The target is the UPF0305 protein RE474_00030 from Methanosarcinaceae: MGRIICKAAREYLCTNGGFHINTCELLLLLKKEAANISSEYLARMNEKEAGDIQSPHGSLQYNIQCLARYNRKKYSELKERDCSEISKEIDIGKLEDFTFRINKYMDGYAPGQRDLKEYTRIISTYLTFIAKEPLHPPGMYVNENQTIFENNGAYYCPAKTKHILEEMSLCKYCVCRATD

The starting binder is a nanobody (VHH): QVQLVETGGGLVQPGGSLRLSCTASGFSFRFFLMNWVRQAPGKGLEWLSGIDGGGFFTYYADSVKGRFTISRDNAKNTLYLQMNSLQPDDTAVYFCAKLGVHLELGVVIYGDEDYWGQGTQVTVSS

The predicted pose of the binder on its target:
Amino acid sequence: MGRIICKAAREYLCTNGGFHINTCELLLLLKKEAANISSEYLARMNEKEAGDIQSPHGSLQYNIQCLARYNRKKYSELKERDCSEISKEIDIGKLEDFTFRINKYMDGYAPGQRDLKEYTRIISTYLTFIAKEPLHPPGMYVNENQTIFENNGAYYCPAKTKHILEEMSLCKYCVCRATD
Amino acid sequence: QVQLVETGGGLVQPGGSLRLSCTASGFSFRFFLMNWVRQAPGKGLEWLSGIDGGGFFTYYADSVKGRFTISRDNAKNTLYLQMNSLQPDDTAVYFCAKLGVHLELGVVIYGDEDYWGQGTQVTVSS
Repeated sequence: MGRIICKAAREYLCTNGGFHINTCELLLLLKKEAANISSEYLARMNEKEAGDIQSPHGSLQYNIQCLARYNRKKYSELKERDCSEISKEIDIGKLEDFTFRINKYMDGYAPGQRDLKEYTRIISTYLTFIAKEPLHPPGMYVNENQTIFENNGAYYCPAKTKHILEEMSLCKYCVCRATD
Repeated sequence: QVQLVETGGGLVQPGGSLRLSCTASGFSFRFFLMNWVRQAPGKGLEWLSGIDGGGFFTYYADSVKGRFTISRDNAKNTLYLQMNSLQPDDTAVYFCAKLGVHLELGVVIYGDEDYWGQGTQVTVSS
């Protein structure tokens, strides 16, 4: 069974015995990989966030701007975060499956867009294995009347029950709970 | 090569219904958020509705909520818009659009790779 992990995690595992990585080590590897994202790509992302999140073109435009803002915030957060409080061991099997799913999907969705693929993978990995925060922020619409929401310290996604059945879905790793 | 072909437009009386279809080719249709957009004579583009790749997240502009229904059939690479209770100000060219965004993965949004069909004319008049 082939191992498909992020470049930095693979390099670490090869160098250090290959069987264990904790949240601090993963964070440092993600920071190393983030340094390889071009400054031109990052400048383009910052320009997009200058837009008004209250765009008048419905819940889709709101979701697009909301998600872009969330990802940019989390990217800045992961780059500035210290390891001093992070020591939990990570399930390598889960990390490998997660990395496989996102790489496979991004290769189909946006072939040849290296910076987009890496930006997305780094943020999603951070949210899932380090921050323990949802892949989609609270307030995003799943339909006309339902949103992703937080209640009593837990996150909920009304779409989770159906989306988790998708072959390459990341929902099985997302902290959001189903609402049904 | 991405291609989007809209069909199903025509002339209809006020209060009538039409169903638009958009056949997609040249990309893996099931991955992409698909949209309907319209342009009335002398006006700008108006976004109407969107649907995610899996068909679970649907979105509507206020102007069409309750009257229009977006759907997709991924086995046929086809996007649909059922339009009911049509009125004269629904008269427009209707376009199927592929946006370069994927909300289910938390993928960062970029709009530089948007693709549009040639459109289909809808005319609502007595």

Numbering runs sequentially along each chain, not by an antibody scheme. The site is largely helical and rich in nonpolar side chains. The binder's CDR1 lies against target Y105 and Y109, while CDR2 meets the region around target V142 and H163. Binder L33, W47 and Y59 gather around target L60, and the long CDR3 reaches target I64, L67, N71, M106, T120, H136 and L170. All structures and effects described here are predictions from a model, with no experimental testing behind them. Each trial modifies the incumbent, meaning the best design so far, and is judged against it.

Trial 1 is L105I+V108W+E113Y, and predicted affinity falls. In the starting CDR3, L105 rests against target Y105, M106 and L170, V108 only grazes target M45 and N71, and E113 has no lasting contact. The variant cannot be placed reliably, so its contacts are unknown. Isoleucine branches closer to the backbone than leucine, and tryptophan is much bulkier than valine, so either could spoil the fit.

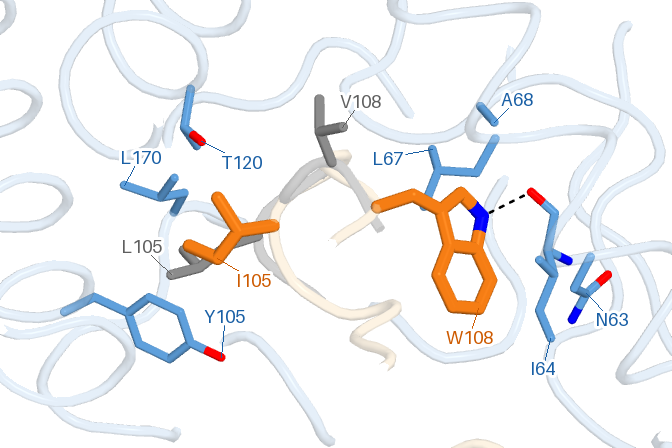
L105I and V108W are shown with old side chains in gray, new ones in orange, and target residues including I64, L67, Y105 and L170 in blue. Only one of the repeated predictions is pictured each time, with dashes for its possible hydrogen bonds; the discussion ignores those that don't recur across predictions.

Trial 2, L103A+E104R, is predicted to bind far worse. Binder L103 normally leans on target I64 and L67, and both replaced CDR3 residues make backbone hydrogen bonds to target H136. No dependable binding mode emerges for the variant. Alanine removes most of a hydrophobic side chain and arginine reverses a charge, but their effects cannot be separated here.

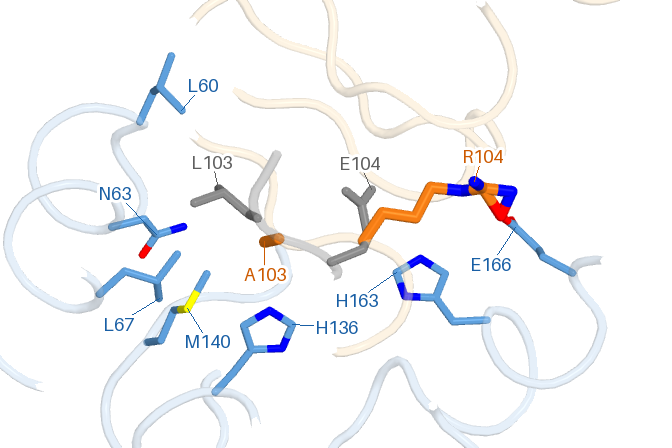
L103A and E104R are shown with target residues including N63, L67, H136 and H163.

Trial 3 makes the single replacement F31N, and predicted affinity falls sharply. The CDR1 phenylalanine sits against target Y105, and with asparagine there the model no longer settles on a complex. A small polar amide is probably a poor substitute for an aromatic ring against this tyrosine.

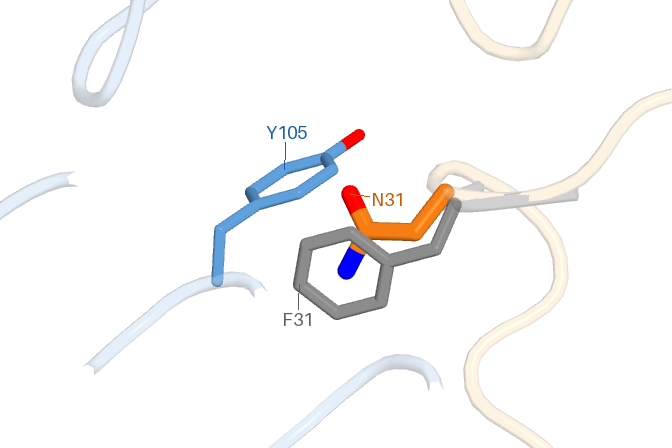
F31N is shown near target Y105, with the variant overlaid on the earlier design's pose.

With L33K+L105I in trial 4, the nanobody is predicted to bind much worse. L33 in CDR1 touches target L60, and binder L105 has its hydrophobic contacts around target M106. The variant's placement is uncertain. L105I also appears in the milder loss of trial 1, which hints that a charged lysine beside target L60 adds a cost, although the other replacements differ too.

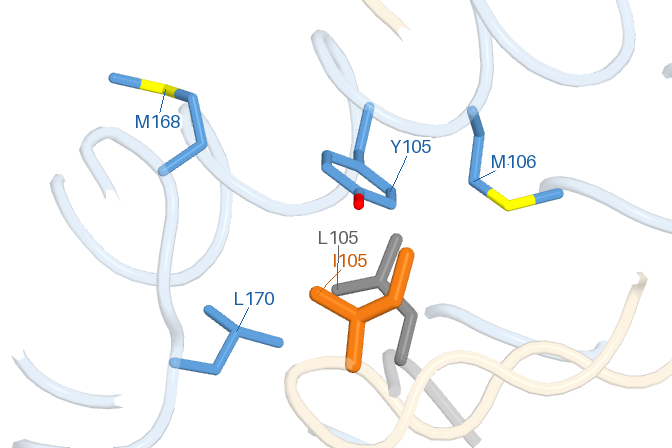
L105I is shown with target Y105, M106, M168 and L170.

Trial 5 introduces G54Q+G106A+G111D, and predicted affinity rises substantially. In CDR3, A106 keeps the glycine's backbone hydrogen bond to target N71 and adds contact with target L135. In CDR2, G54 skims target E166, and the glutamine only brushes that residue and target Y105 and H163. D111 in CDR3 lightly touches target R44 and Y109, where glycine has no steady partner.

Other binder contacts rearrange. H102 moves its hydrogen bond from target Y105 to Y109, E104 gains contact with target Y109, and L103 meets target N63 but loses its backbone bond to target H136. Binder Y59 also loses its bond to target N63. The alanine methyl may fill a small hydrophobic gap, and replacing glycines may stiffen the loops, but no replacement is tested alone. All three carry forward.

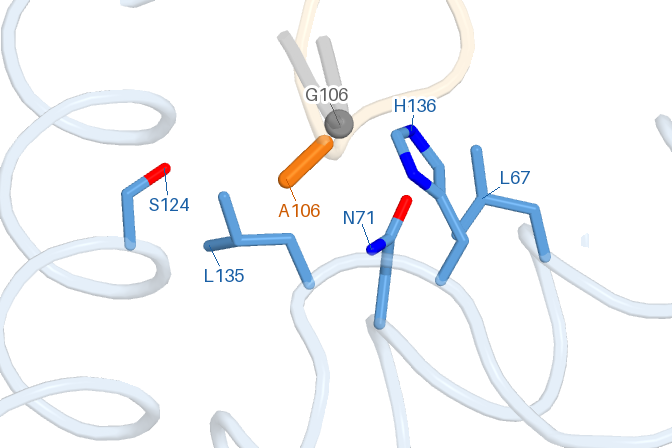
G106A is shown with target L67, N71, S124, L135 and H136.

Trial 6, T58I+E104P, is predicted to bind better. Position 58 in CDR2 forms a backbone-to-backbone hydrogen bond with target V142 with either side chain. At CDR3 position 104, proline gives up the glutamate's hydrogen bond to target Y105 but still lies against target Y105 and Y109. Binder Y59 regains its bond to target N63, binder L105 reaches target I102, and binder H102 loses its bond to target Y109. Proline plausibly offers the tyrosines a nonpolar ring while restraining the loop, though isoleucine may contribute too. Both replacements join the incumbent.

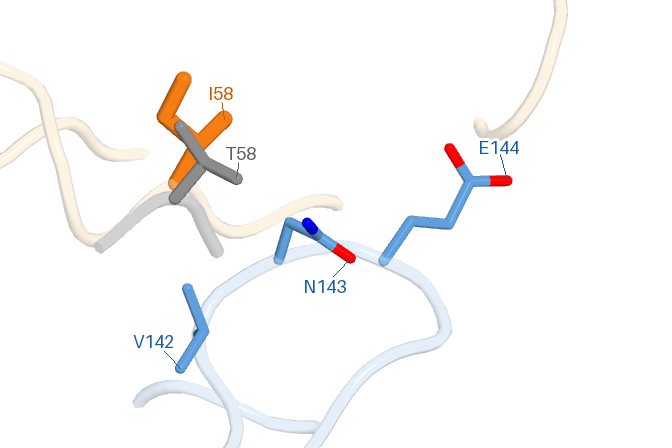
T58I is shown beside target V142, N143 and E144.

In trial 7, F31N+F32H+L105V, predicted affinity falls steeply. The incumbent's F31 covers target Y105, G108 and Y109, and its F32 also meets Y109. Binder L105 now nestles among target I102, Y105, M106, T120 and L170, with a backbone hydrogen bond to target H136. The variant yields no trustworthy structure of the complex. Since F31N is damaging alone in the starting design, this loss says little about the other two replacements.

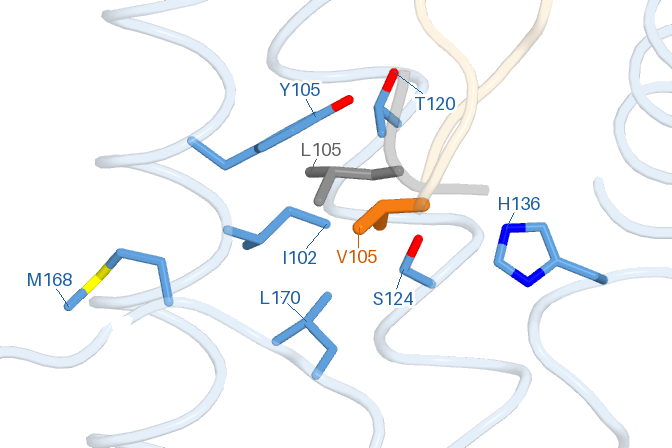
L105V is shown with target residues including I102, Y105, T120 and L170.

Trial 8 combines F31N+I58T+L105V and is predicted to bind far worse. It removes the same CDR1 ring, shortens the same CDR3 leucine, and restores threonine opposite target V142. The resulting contacts are too uncertain to read. Threonine supports the backbone bond to V142 in an earlier incumbent, so the other two replacements are likelier causes.

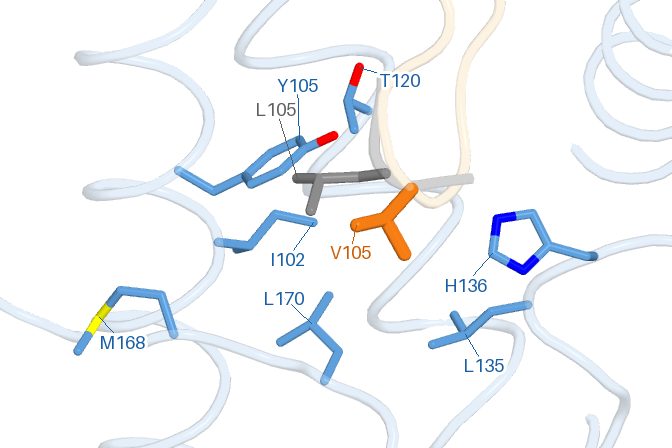
L105V is shown amid target residues including Y105, L135, H136 and M168.

For G53P+L105V, trial 9, the fall in predicted affinity is large. G53 in CDR2 has no persistent target contact, and the model finds no convincing arrangement for the variant. Here binder F31 is intact. Valine may be too short to span the leucine's contacts from target I102 to L170, or proline may distort CDR2 by excluding backbone angles that glycine allows.

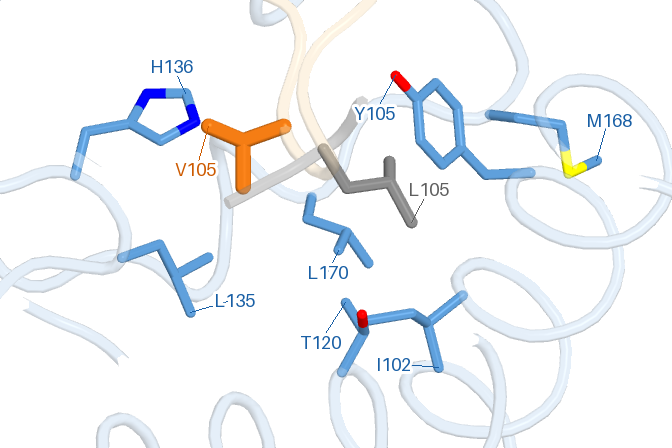
L105V is shown with surrounding target residues including I102, T120, H136 and L170.

Trial 10 is L105N+V107A+Y110W, and the design is predicted to bind much worse. In the incumbent's CDR3, V107 touches target N71 and T120, while Y110 lies against target M45 and K48 and makes a backbone hydrogen bond to target R44. Where the variant sits is unclear. Putting an amide in the leucine's mostly nonpolar pocket is a plausible cost, as are trimming the valine and enlarging the tyrosine.

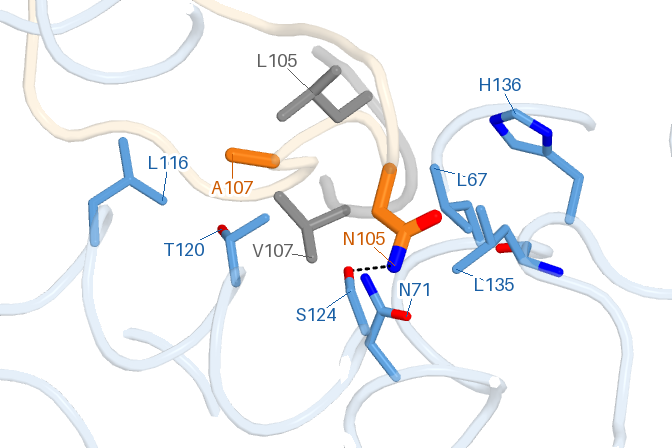
L105N and V107A are shown with target residues including N71, L116, T120 and H136.

With H102N alone in trial 11, predicted affinity rises. Both histidine and asparagine at this CDR3 position rest against target Y109, and elsewhere binder L103 loses contact with target I64. The gain belongs to this replacement, but the contacts do not explain it. H102N carries forward.

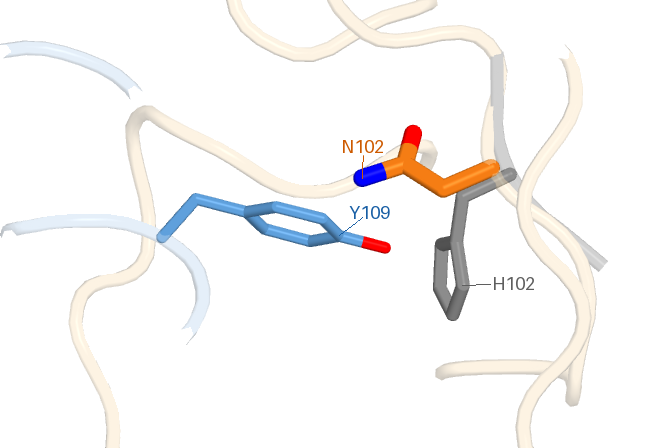
H102N is shown next to target Y109.

Trial 12, I58L+P104S, is predicted to bind worse. Leucine keeps the backbone bond to target V142 and adds contact with target N143. Serine hydrogen-bonds to target Y105 but loses the proline's packing against target Y105 and Y109. Binder W116 gains contact with target Q54, while binder L103 leaves target L67. Together with trial 6, this suggests that packing or rigidity at position 104 is worth more than a hydrogen bond, though position 58 changes both times.

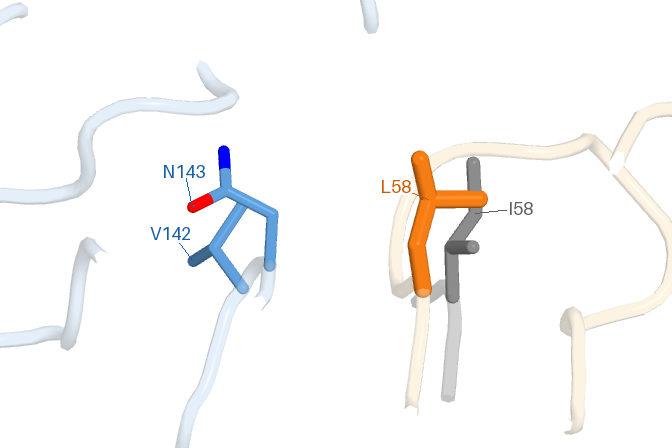
I58L is shown with target V142 and N143.

Trial 13 makes V107T, and predicted affinity is essentially unchanged. Threonine has nearly the shape of valine, keeps its contacts with target N71 and T120, and adds a hydrogen bond to T120. That bond may only repay the cost of taking the hydroxyl out of water. The incumbent keeps valine.

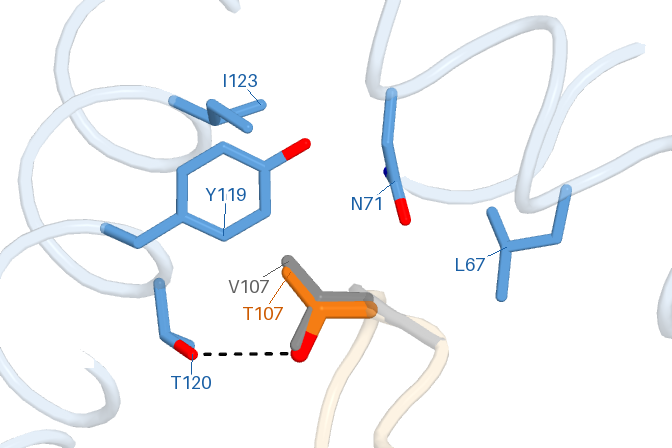
V107T is shown with target L67, N71, Y119, T120 and I123.

In trial 14, F32S+L105G, predicted affinity falls a long way. Serine still touches target Y109, but glycine loses the leucine's hydrophobic contacts and backbone bond, making only glancing contact with target H136, H163, E166, S169 and C171. The nanobody shifts on the target: binder S28 gains packing and hydrogen bonds at target G108, while binder Y59 loses its contacts with target S59 and L60 and its bond to N63. This fits a role for binder L105 as an anchor, although the missing F32 ring may also matter.

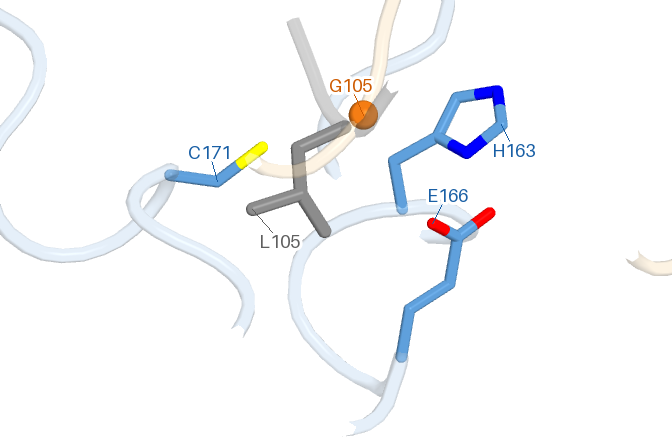
L105G is shown with target H163, E166 and C171, with the old binder overlaid on the new pose.

Trial 15, A106N+Y110R+D112E, is predicted to bind about as well as the incumbent. In CDR3, N106 retains the backbone bond to target N71 and contact with target L135, adding a hydrogen bond to target S124 and contact with target H136. R110 gives up the tyrosine's packing against target M45 and K48 and scarcely reaches target I64. E112 trades the aspartate's salt bridge with target K48 for a hydrogen bond to target Y109. Gains and losses may cancel, and none of these replacements is kept.

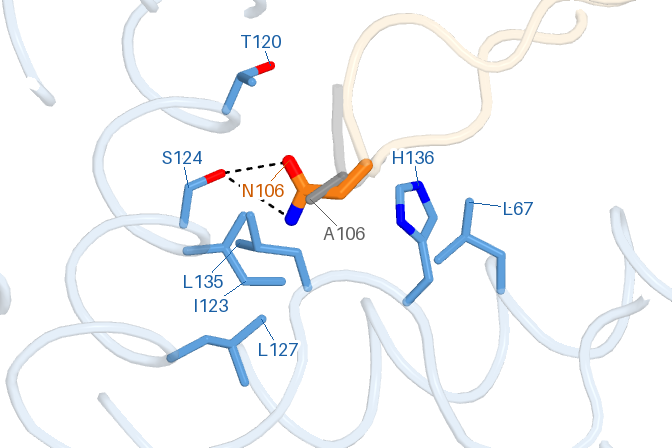
A106N is shown with target residues including T120, S124, L135 and H136.

The best design overall comes from trial 11. It carries G54Q+T58I+H102N+E104P+G106A+G111D, has a confidently modelled interface, and is predicted to bind far better than the start.

Its sequence is: QVQLVETGGGLVQPGGSLRLSCTASGFSFRFFLMNWVRQAPGKGLEWLSGIDGQGFFIYYADSVKGRFTISRDNAKNTLYLQMNSLQPDDTAVYFCAKLGVNLPLAVVIYDDEDYWGQGTQVTVSS

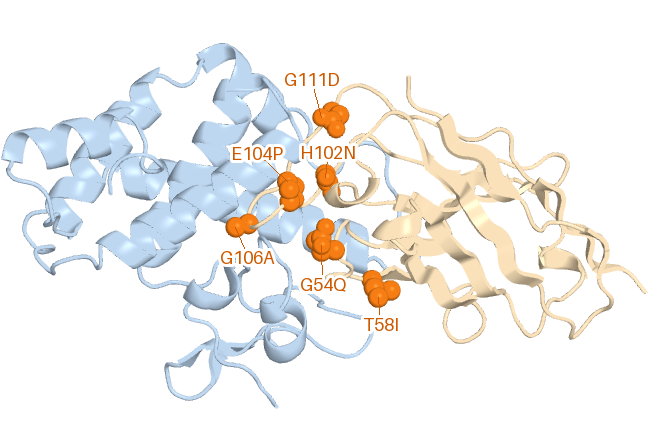
The whole final complex is shown with the target in pale blue, the binder in pale orange, and side chains that differ from the start as orange spheres.

The predictions favor a binder that covers target Y105 and Y109 with rings: phenylalanine at binder 31 and 32, and proline at 104, with the smaller asparagine preferred to histidine at 102. Single replacements support F31 and N102 directly. Leucine is favored at binder 105, among target I102, Y105, M106, T120 and L170. Every variant that replaces it is predicted to bind worse, though each has other changes too.

Around that core, the favored design has alanine at binder 106 beside target L135, and valine at 107, where threonine does about equally well. Binder L33, W47 and Y59 enclose target L60, binder I58 pairs its backbone with target V142, and binder Y110 and D112 meet target K48 through packing and a salt bridge. The predictions argue against asparagine at binder 31 and, less directly, against shrinking L103 or L105, placing a charge at 33, or putting proline at 53. They give no reason to trade existing nonpolar packing for an extra hydrogen bond.